Biochemist: The target is a regulatory protein from Streptosporangiales, and the site mixes hydrophobic side chains with charged ones and exposed backbone. How does a nanobody cover the greasy parts while satisfying the polar groups?

The target sequence: MRNIPVDLSALSFTVAGEPEPKIVDRATGEIKKDAEGRDLYTIPLLPKPNDDRRNPVIVVTFPAETFPTIPEGVQVRPVGLSAFFWQMNGRSGLGFRAEAIVPAAVKAA

The starting nanobody: QVQLVESGGGLVQAGGSLRLSCAASGFTFSTYAMGWYRQAPGKQRELVAAIFRSGTTIYGDSVKGRFTISRGNAKNTVYLQMNSLSVEDTAVYYCARIRNAYYDNLYSGGNNYWGQGTQVTVSS

Structure prediction before any mutation:
Amino acid sequence: MRNIPVDLSALSFTVAGEPEPKIVDRATGEIKKDAEGRDLYTIPLLPKPNDDRRNPVIVVTFPAETFPTIPEGVQVRPVGLSAFFWQMNGRSGLGFRAEAIVPAAVKAA
Amino acid sequence: QVQLVESGGGLVQAGGSLRLSCAASGFTFSTYAMGWYRQAPGKQRELVAAIFRSGTTIYGDSVKGRFTISRGNAKNTVYLQMNSLSVEDTAVYYCARIRNAYYDNLYSGGNNYWGQGTQVTVSS
Repeated sequence: MRNIPVDLSALSFTVAGEPEPKIVDRATGEIKKDAEGRDLYTIPLLPKPNDDRRNPVIVVTFPAETFPTIPEGVQVRPVGLSAFFWQMNGRSGLGFRAEAIVPAAVKAA
Repeated sequence: QVQLVESGGGLVQAGGSLRLSCAASGFTFSTYAMGWYRQAPGKQRELVAAIFRSGTTIYGDSVKGRFTISRGNAKNTVYLQMNSLSVEDTAVYYCARIRNAYYDNLYSGGNNYWGQGTQVTVSS
């Protein structure tokens, strides 16, 4: 597995959908946890700027101890964003993780 | 049980400095975001500063450039260095273990674990 360092500190993101829990057991509704036992959630983020390209939405996993309510369409910045490759049983993919999702800095109007 | 104990508050002249400390126990300190909040009489509790596991910091607008949050993971302690204090900084200061650092919940301090608070009084 390869880790790709990601430095997106100069970027902001638009929330493209509601946060969703990562479910590990549909029968019980058990939510996947990090190593500290915190529930994990995903949020789809659209990078900005996105003027003349088809930018991919990235799905970022982050921990929260209560169900997060984050409005769609607001600008945010992930804290501690990292990307990683994973491989399992002949499948592979790219995952994203952050330690927090905070409001992006905005200039006073 | 999460326990947070603040110290270092007191009376200080305007323009002076104070350093607050918060001793933490009952959890794995190095992996959680920590913060300082304050509440002045008649006002809502507000974020002063937060420090994340990565070392990233966030400051409230009114304290940016004057206050510095730091953490000593070996001592399970979070600090707030407060410089250039003014009367508007008079408040009870609360240490927090931040539970939810998403969007507006960080600033409001919603479901945090809280210390008992320490009074900071700035005289003119």

Structural biologist: Each trial alters the best design so far, with residues numbered sequentially rather than by an antibody scheme. All structures and outcomes are computed predictions and may not reflect real binding.

Biochemist: Begin with T56L/Y103I. Binder Thr56 touches target Val79. Binder Tyr103 lies against target Ile70, Pro71, Val74 and Pro103 and pairs backbones with Ile101. Is the variant predicted to bind worse?

Structural biologist: Yes, worse than the start. No reliable pose emerges, so contacts cannot tell us which substitution is responsible.

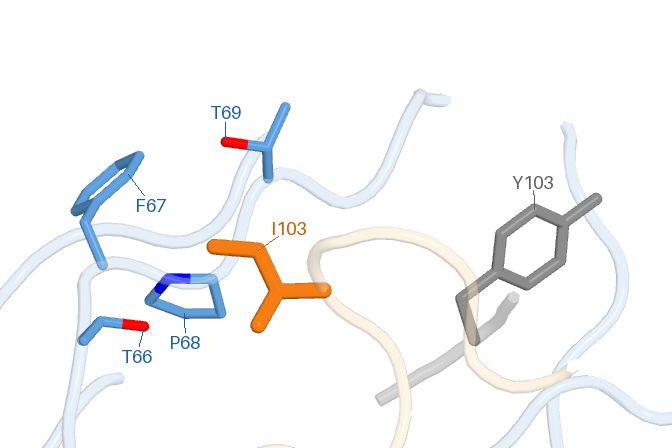
Y103I near target Thr66, Phe67 and Pro68, with the old binder superimposed on the new pose, the old side chain gray, the new orange and the target blue. In every panel, a dashed line is a polar contact in that particular model; some don't hold up in repeat predictions, and the text doesn't count them.

Biochemist: A33P/Y103I/N111Y changes that tyrosine again. Binder Ala33 has no steady contact, and Asn111 grazes target Thr66. True or false: this should outperform the start.

Structural biologist: False, it is predicted to underperform, again without a dependable pose. The shared Y103I is a plausible cause, since isoleucine cannot spread across a surface as a ring can, but it is never isolated.

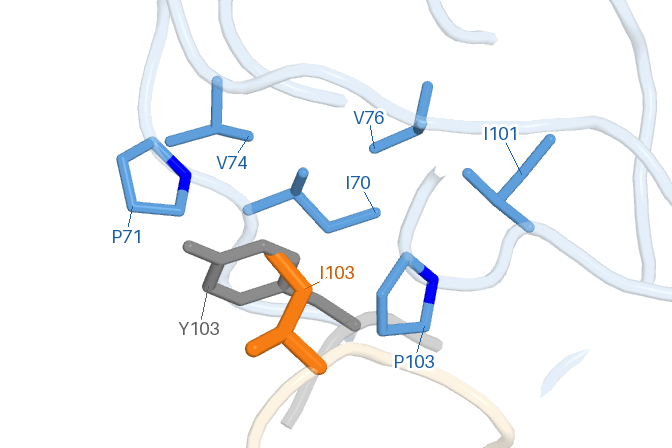
Y103I among target Ile70, Pro71, Val74 and Pro103.

Biochemist: In Y32N/Y102W/Y107L, binder Tyr32 contacts target Glu36 and Arg38, and binder Tyr107 touches target Pro103. Binder Tyr102 meets target Phe62, Ala64, Pro68 and Ile70, with hydrogen bonds to Thr66 and the Phe67 backbone. Is this a stronger binder?

Structural biologist: Yes, stronger in the prediction, and all three substitutions carry forward. Asn32 lets go of the target, Leu107 keeps Pro103, and Trp102 covers target Phe62, Pro68, Thr69 and Ile70. Binder Thr57 and Tyr59 also gain target Ala109. Broader packing may outweigh the lost hydrogen bonds.

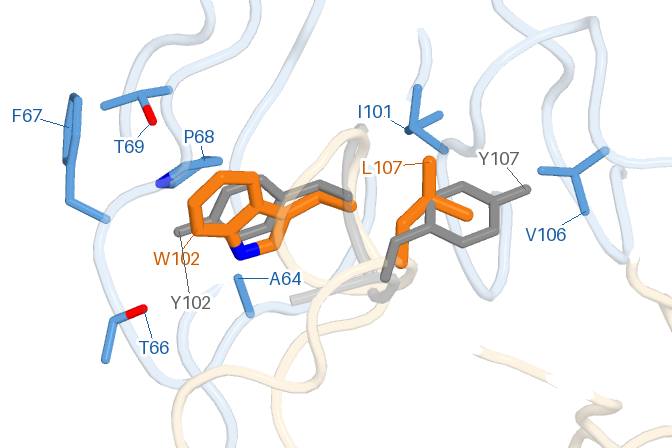
Y102W and Y107L with target Pro68, Thr69, Ile101 and Val106.

Biochemist: Now R53L/N111D. Binder Arg53 forms a salt bridge with target Glu36, sits near Arg38 and bonds through its backbone to Glu99. Binder Asn111 brushes target Thr66. True or false: predicted binding changes very little.

Structural biologist: True, so neither is adopted. Leu53 keeps the backbone bond and Asp111 remains peripheral. Losing an attraction and a repulsion together may roughly cancel.

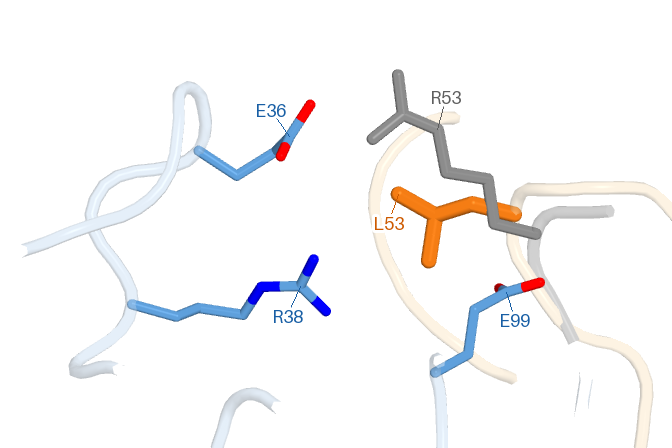
R53L beside target Glu36, Arg38 and Glu99.

Biochemist: For T56G/R99H/N100T, binder Thr56 touches target Val79, Arg99 pairs with target Glu65, and Asn100 hydrogen-bonds to target Glu65 and Thr66. Tell me whether it gains or loses affinity.

Structural biologist: It loses predicted affinity. His99 touches Glu65 without the salt bridge, Thr100 loses the hydrogen bonds, and Gly56 scarcely reaches Val79. New contacts with the target's tail apparently fail to compensate.

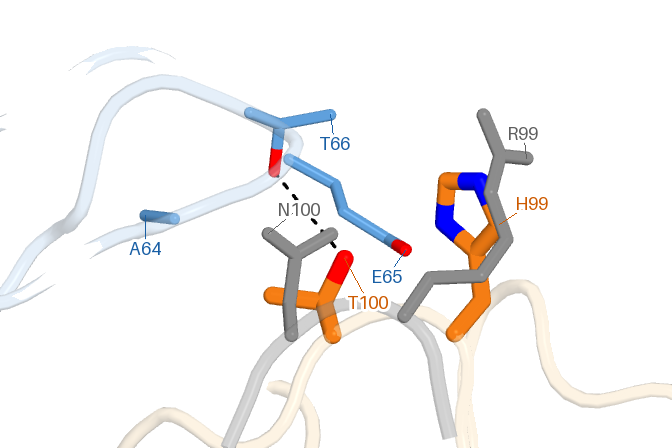
N100T and R99H beside target Ala64, Glu65 and Thr66.

Biochemist: Take F52Y/R53K/G109N. Binder Phe52 rests on target Val79, Glu99 and Ala100, Arg53 bridges to target Glu36, and binder Gly109 has no steady partner. Is it worse than the best design so far?

Structural biologist: Yes, it is predicted to bind worse. Tyr52 keeps the same neighbours, Lys53 loses the bridge, and Asn109 stays unengaged. Leu53 also lacks that bridge in a variant that ties, so the contacts leave this unexplained.

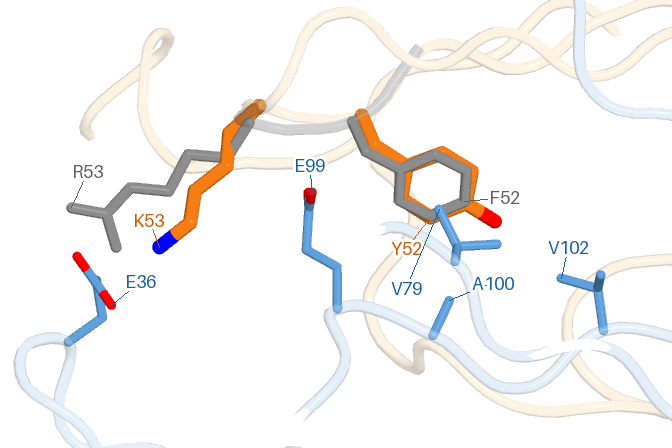
F52Y and R53K with target Glu36, Val79, Glu99 and Ala100.

Biochemist: W102F/D104R alters the binder's ring on target Phe62 and Pro68 to Ile70, plus binder Asp104, which has no stable contact. True or false: it would outperform the best design so far.

Structural biologist: True by prediction, and both are kept. Phe102 meets target Ala64, Pro68 and Ile70, while Arg104 only skims target Pro103. Binder Thr31 and Arg99 gain hydrogen bonds to target Glu36, but binder Arg53 and Arg97 lose salt bridges. This mixed exchange offers no clear cause.

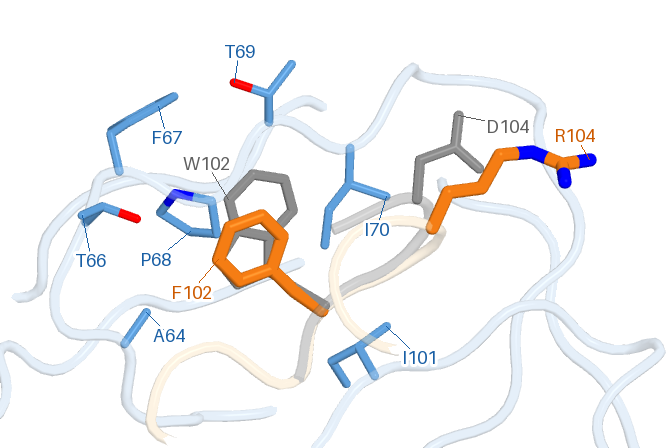
W102F and D104R with target Ala64, Pro68 and Ile70.

Biochemist: F102Y/Y103I replaces that phenylalanine and the neighbouring tyrosine, which now also covers target Val76. Is it a stronger binder?

Structural biologist: No, it is predicted to be far weaker, with no trustworthy pose. The starting design accommodates Tyr102, so suspicion again falls on losing the ring of binder Tyr103.

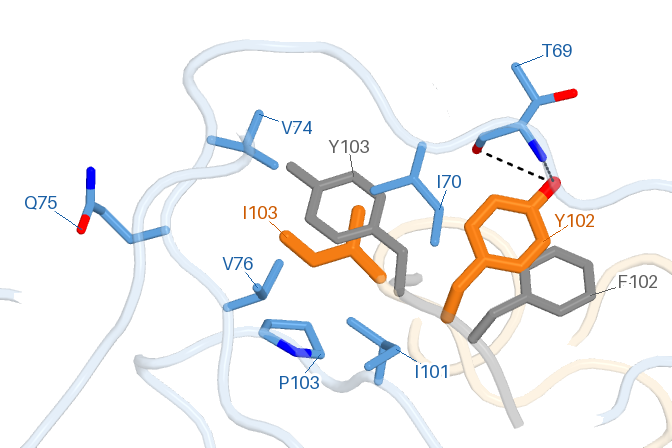
Y103I and F102Y near target Ile70, Val74, Val76 and Pro103.

Biochemist: Consider I58T/R99Y/F102W. Besides that phenylalanine, it changes binder Ile58, on target Val102 and Val106, and binder Arg99, bridging to target Glu36 and Glu65. True or false: binding changes very little.

Structural biologist: False; predicted binding deteriorates greatly, and the pose is uncertain. Trp102 is tolerated in an earlier design, so the lost charge or the smaller, more polar Thr58 seems likelier to blame.

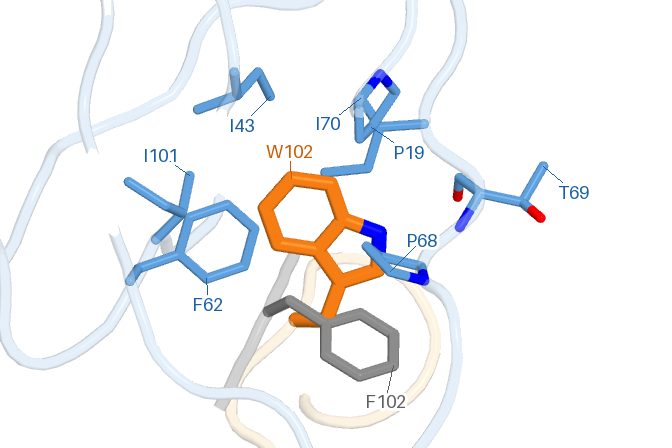
F102W among target Phe62, Pro68, Ile70 and Ile101.

Biochemist: R53K/R99Q changes the same bridging arginine and binder Arg53, now holding target Glu99 only through its backbone. Does it gain or lose affinity?

Structural biologist: It loses modelled affinity. Gln99 still touches target Glu65 but forms neither salt bridge, although Lys53 picks up target Glu36. Positive charge seems more useful at binder position 99.

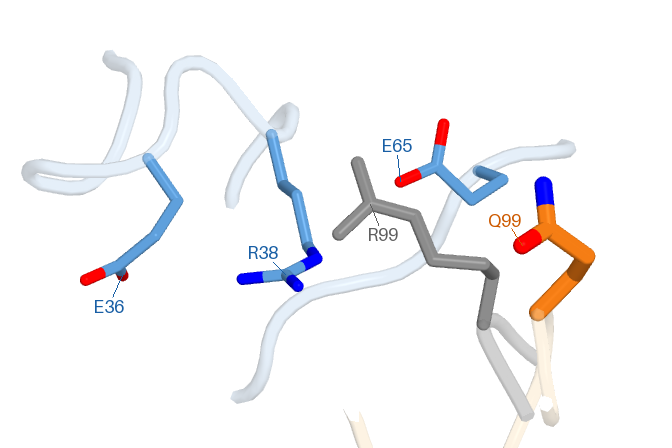
R99Q beside target Glu36, Arg38 and Glu65.

Biochemist: In S54D/F102W, binder Ser54 hydrogen-bonds to target Glu99, and Phe102 sits on target Ala64, Pro68 and Ile70. Is this worse at binding?

Structural biologist: No, it is predicted to be better, and both carry forward. Trp102 lies along target Pro68, Thr69 and Ile70, and binder Asn100 and Asn111 gain packing against target Thr66. Asp54 trades its hydrogen bonds for a like charge near Glu99, which looks unfavorable. Packing may compensate, but neither substitution can take sole credit.

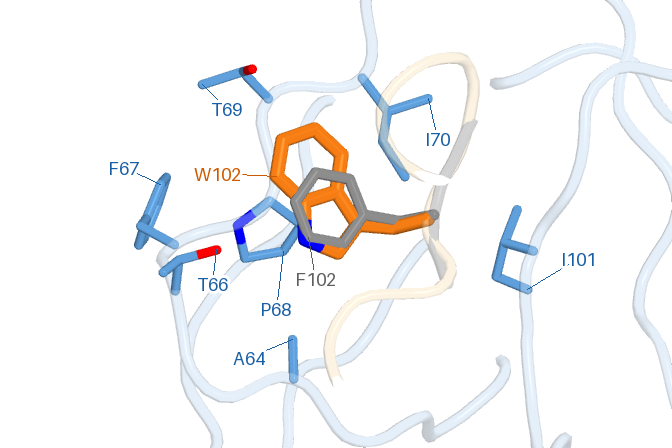
F102W alongside target Thr66, Pro68, Thr69 and Ile70.

Biochemist: With R53E/A101S, binder Arg53 contacts target Glu99, and binder Ala101 pairs backbones with target Ile101. True or false: this would beat the best design so far.

Structural biologist: False, it is expected to fall far short, and no convincing pose forms. Glu53 beside Asp54 may crowd negative charge against Glu99, or serine may disturb the backbone pairing.

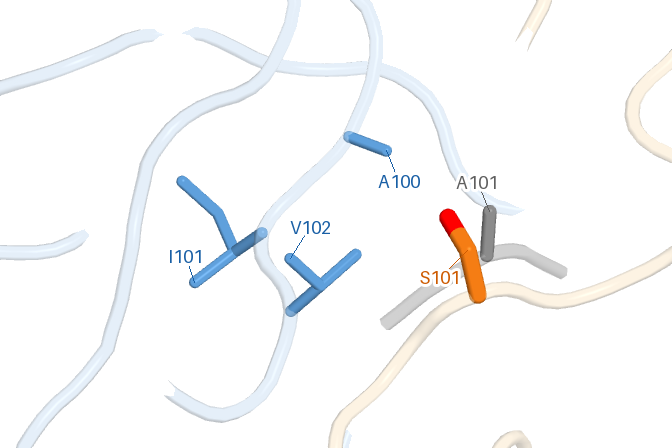
A101S beside target Ala100, Ile101 and Val102.

Biochemist: W102F/N112H changes the ring on target Pro68 to Ile70 and binder Asn112, which has no regular partner. Is it stronger?

Structural biologist: No, it is a weaker binder in the prediction. Phe102 reaches additional target residues, Ile43, Phe62 and Ile101, while His112 stays unengaged. However, binder Asn100 and Thr57 lose hydrogen bonds to the target backbone. Perhaps the ring settles deeper at their expense.

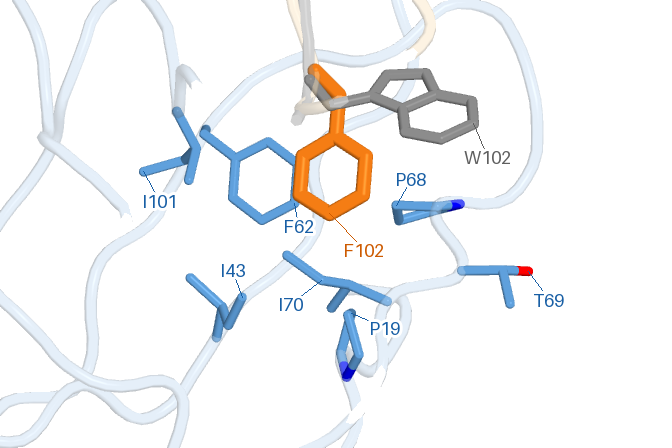
W102F among target Ile43, Phe62, Pro68 and Ile101.

Biochemist: In A33S/R99K, binder Ala33 grazes target Glu99. Binder Arg99 bridges to target Glu65, bonds to the Glu36 backbone and leans on Arg38. True or false: binding hardly changes.

Structural biologist: False; computed binding deteriorates sharply, leaving no reliable pose. Lysine preserves the charge, so arginine's reach and hydrogen-bonding geometry may matter, though Ser33 could contribute.

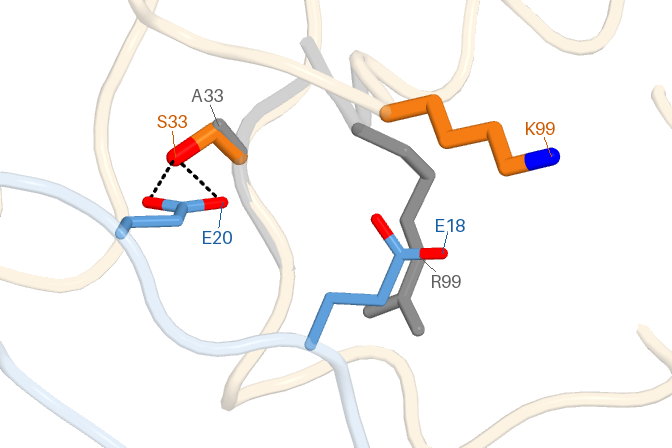
R99K and A33S with target Glu18 and Glu20, the old binder superimposed on the new pose.

Biochemist: I58W/R99H replaces that arginine and the binder isoleucine against target Val102 and Val106. Is affinity gained or lost?

Structural biologist: Much predicted affinity is lost, and the placement is uncertain. Histidine is shorter and mostly neutral, so it probably cannot replace arginine, and tryptophan may be too bulky.

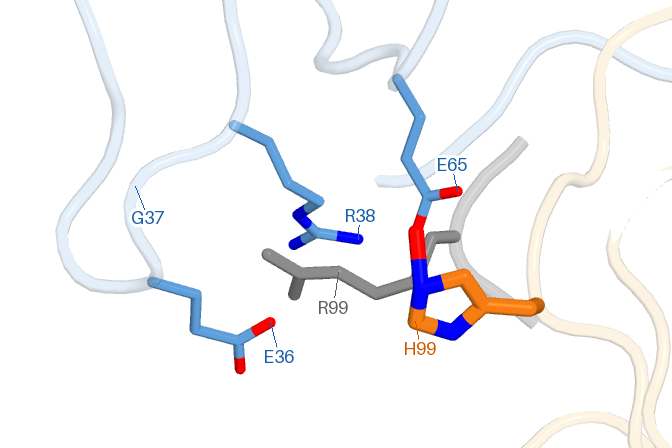
R99H near target Glu36, Arg38 and Glu65.

Biochemist: Then N100W/W102F/L107D. Binder Asn100 hydrogen-bonds to target Glu65 and Thr66, Trp102 covers target Pro68 to Ile70, and Leu107 brushes target Pro103 and Val106. Is it worse?

Structural biologist: Yes, predicted binding is far worse, without a credible pose. Trp100 would probably forfeit the hydrogen bonds, and Asp107 would put charge beside hydrophobic residues, but the effects cannot be separated.

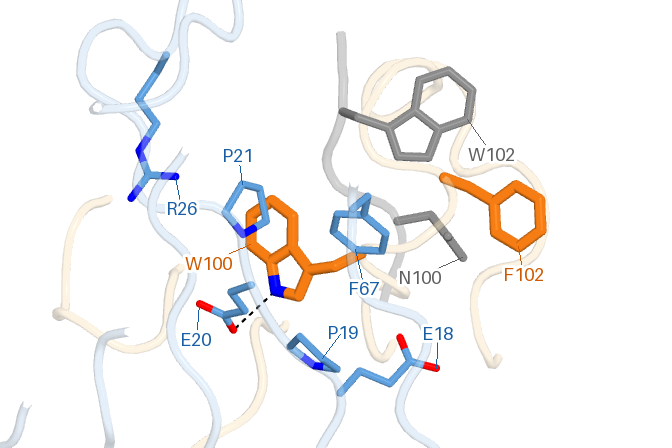
N100W and W102F with target Glu18, Pro19, Glu20 and Phe67, the old binder superimposed on the new pose.

Biochemist: Which design is best overall?

Structural biologist: The one carrying Y32N/S54D/Y102W/D104R/Y107L. It is predicted to bind far better than the start, with a confidently modelled interface.

Its sequence: QVQLVESGGGLVQAGGSLRLSCAASGFTFSTNAMGWYRQAPGKQRELVAAIFRDGTTIYGDSVKGRFTISRGNAKNTVYLQMNSLSVEDTAVYYCARIRNAWYRNLLSGGNNYWGQGTQVTVSS

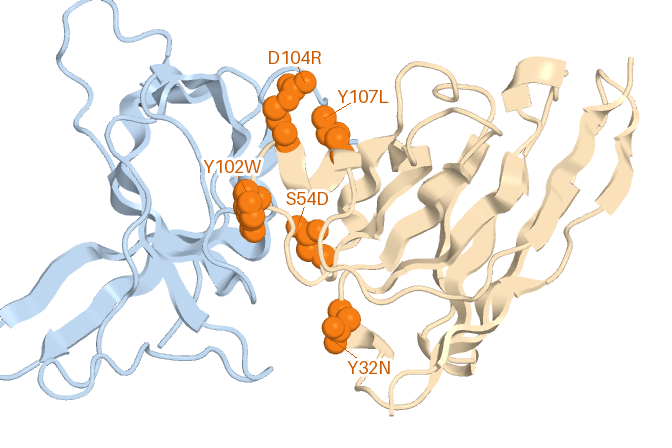
The final complex, with the target pale blue, the binder pale orange and side chains that differ from the start as orange spheres.

Biochemist: What does this target want from a binder?

Structural biologist: The predictions favor a CDR3 loop with a polar grip followed by aromatic rings. Binder Arg99 pairs with target Glu65, and Asn100 hydrogen-bonds to target Glu65 and Thr66. Binder Ala101 and Tyr103 pair backbones with target Ile101, while the tyrosine ring covers the target's hydrophobic patch around Ile70 and Val74. Binder position 102 accepts several aromatics, with tryptophan in the best combination. In CDR2, Phe52, Thr56 and Ile58 supply packing against target Val79, Ala100 and Val102.

The predictions disfavor replacing binder Arg99, even with lysine, exchanging Asn100 or Ile58, and putting isoleucine at 103. Glutamate at 53 alongside Ser101 also fares badly. Because every trial combines substitutions, these preferences remain inferences, firmest for Arg99 and Tyr103, where the losses recur.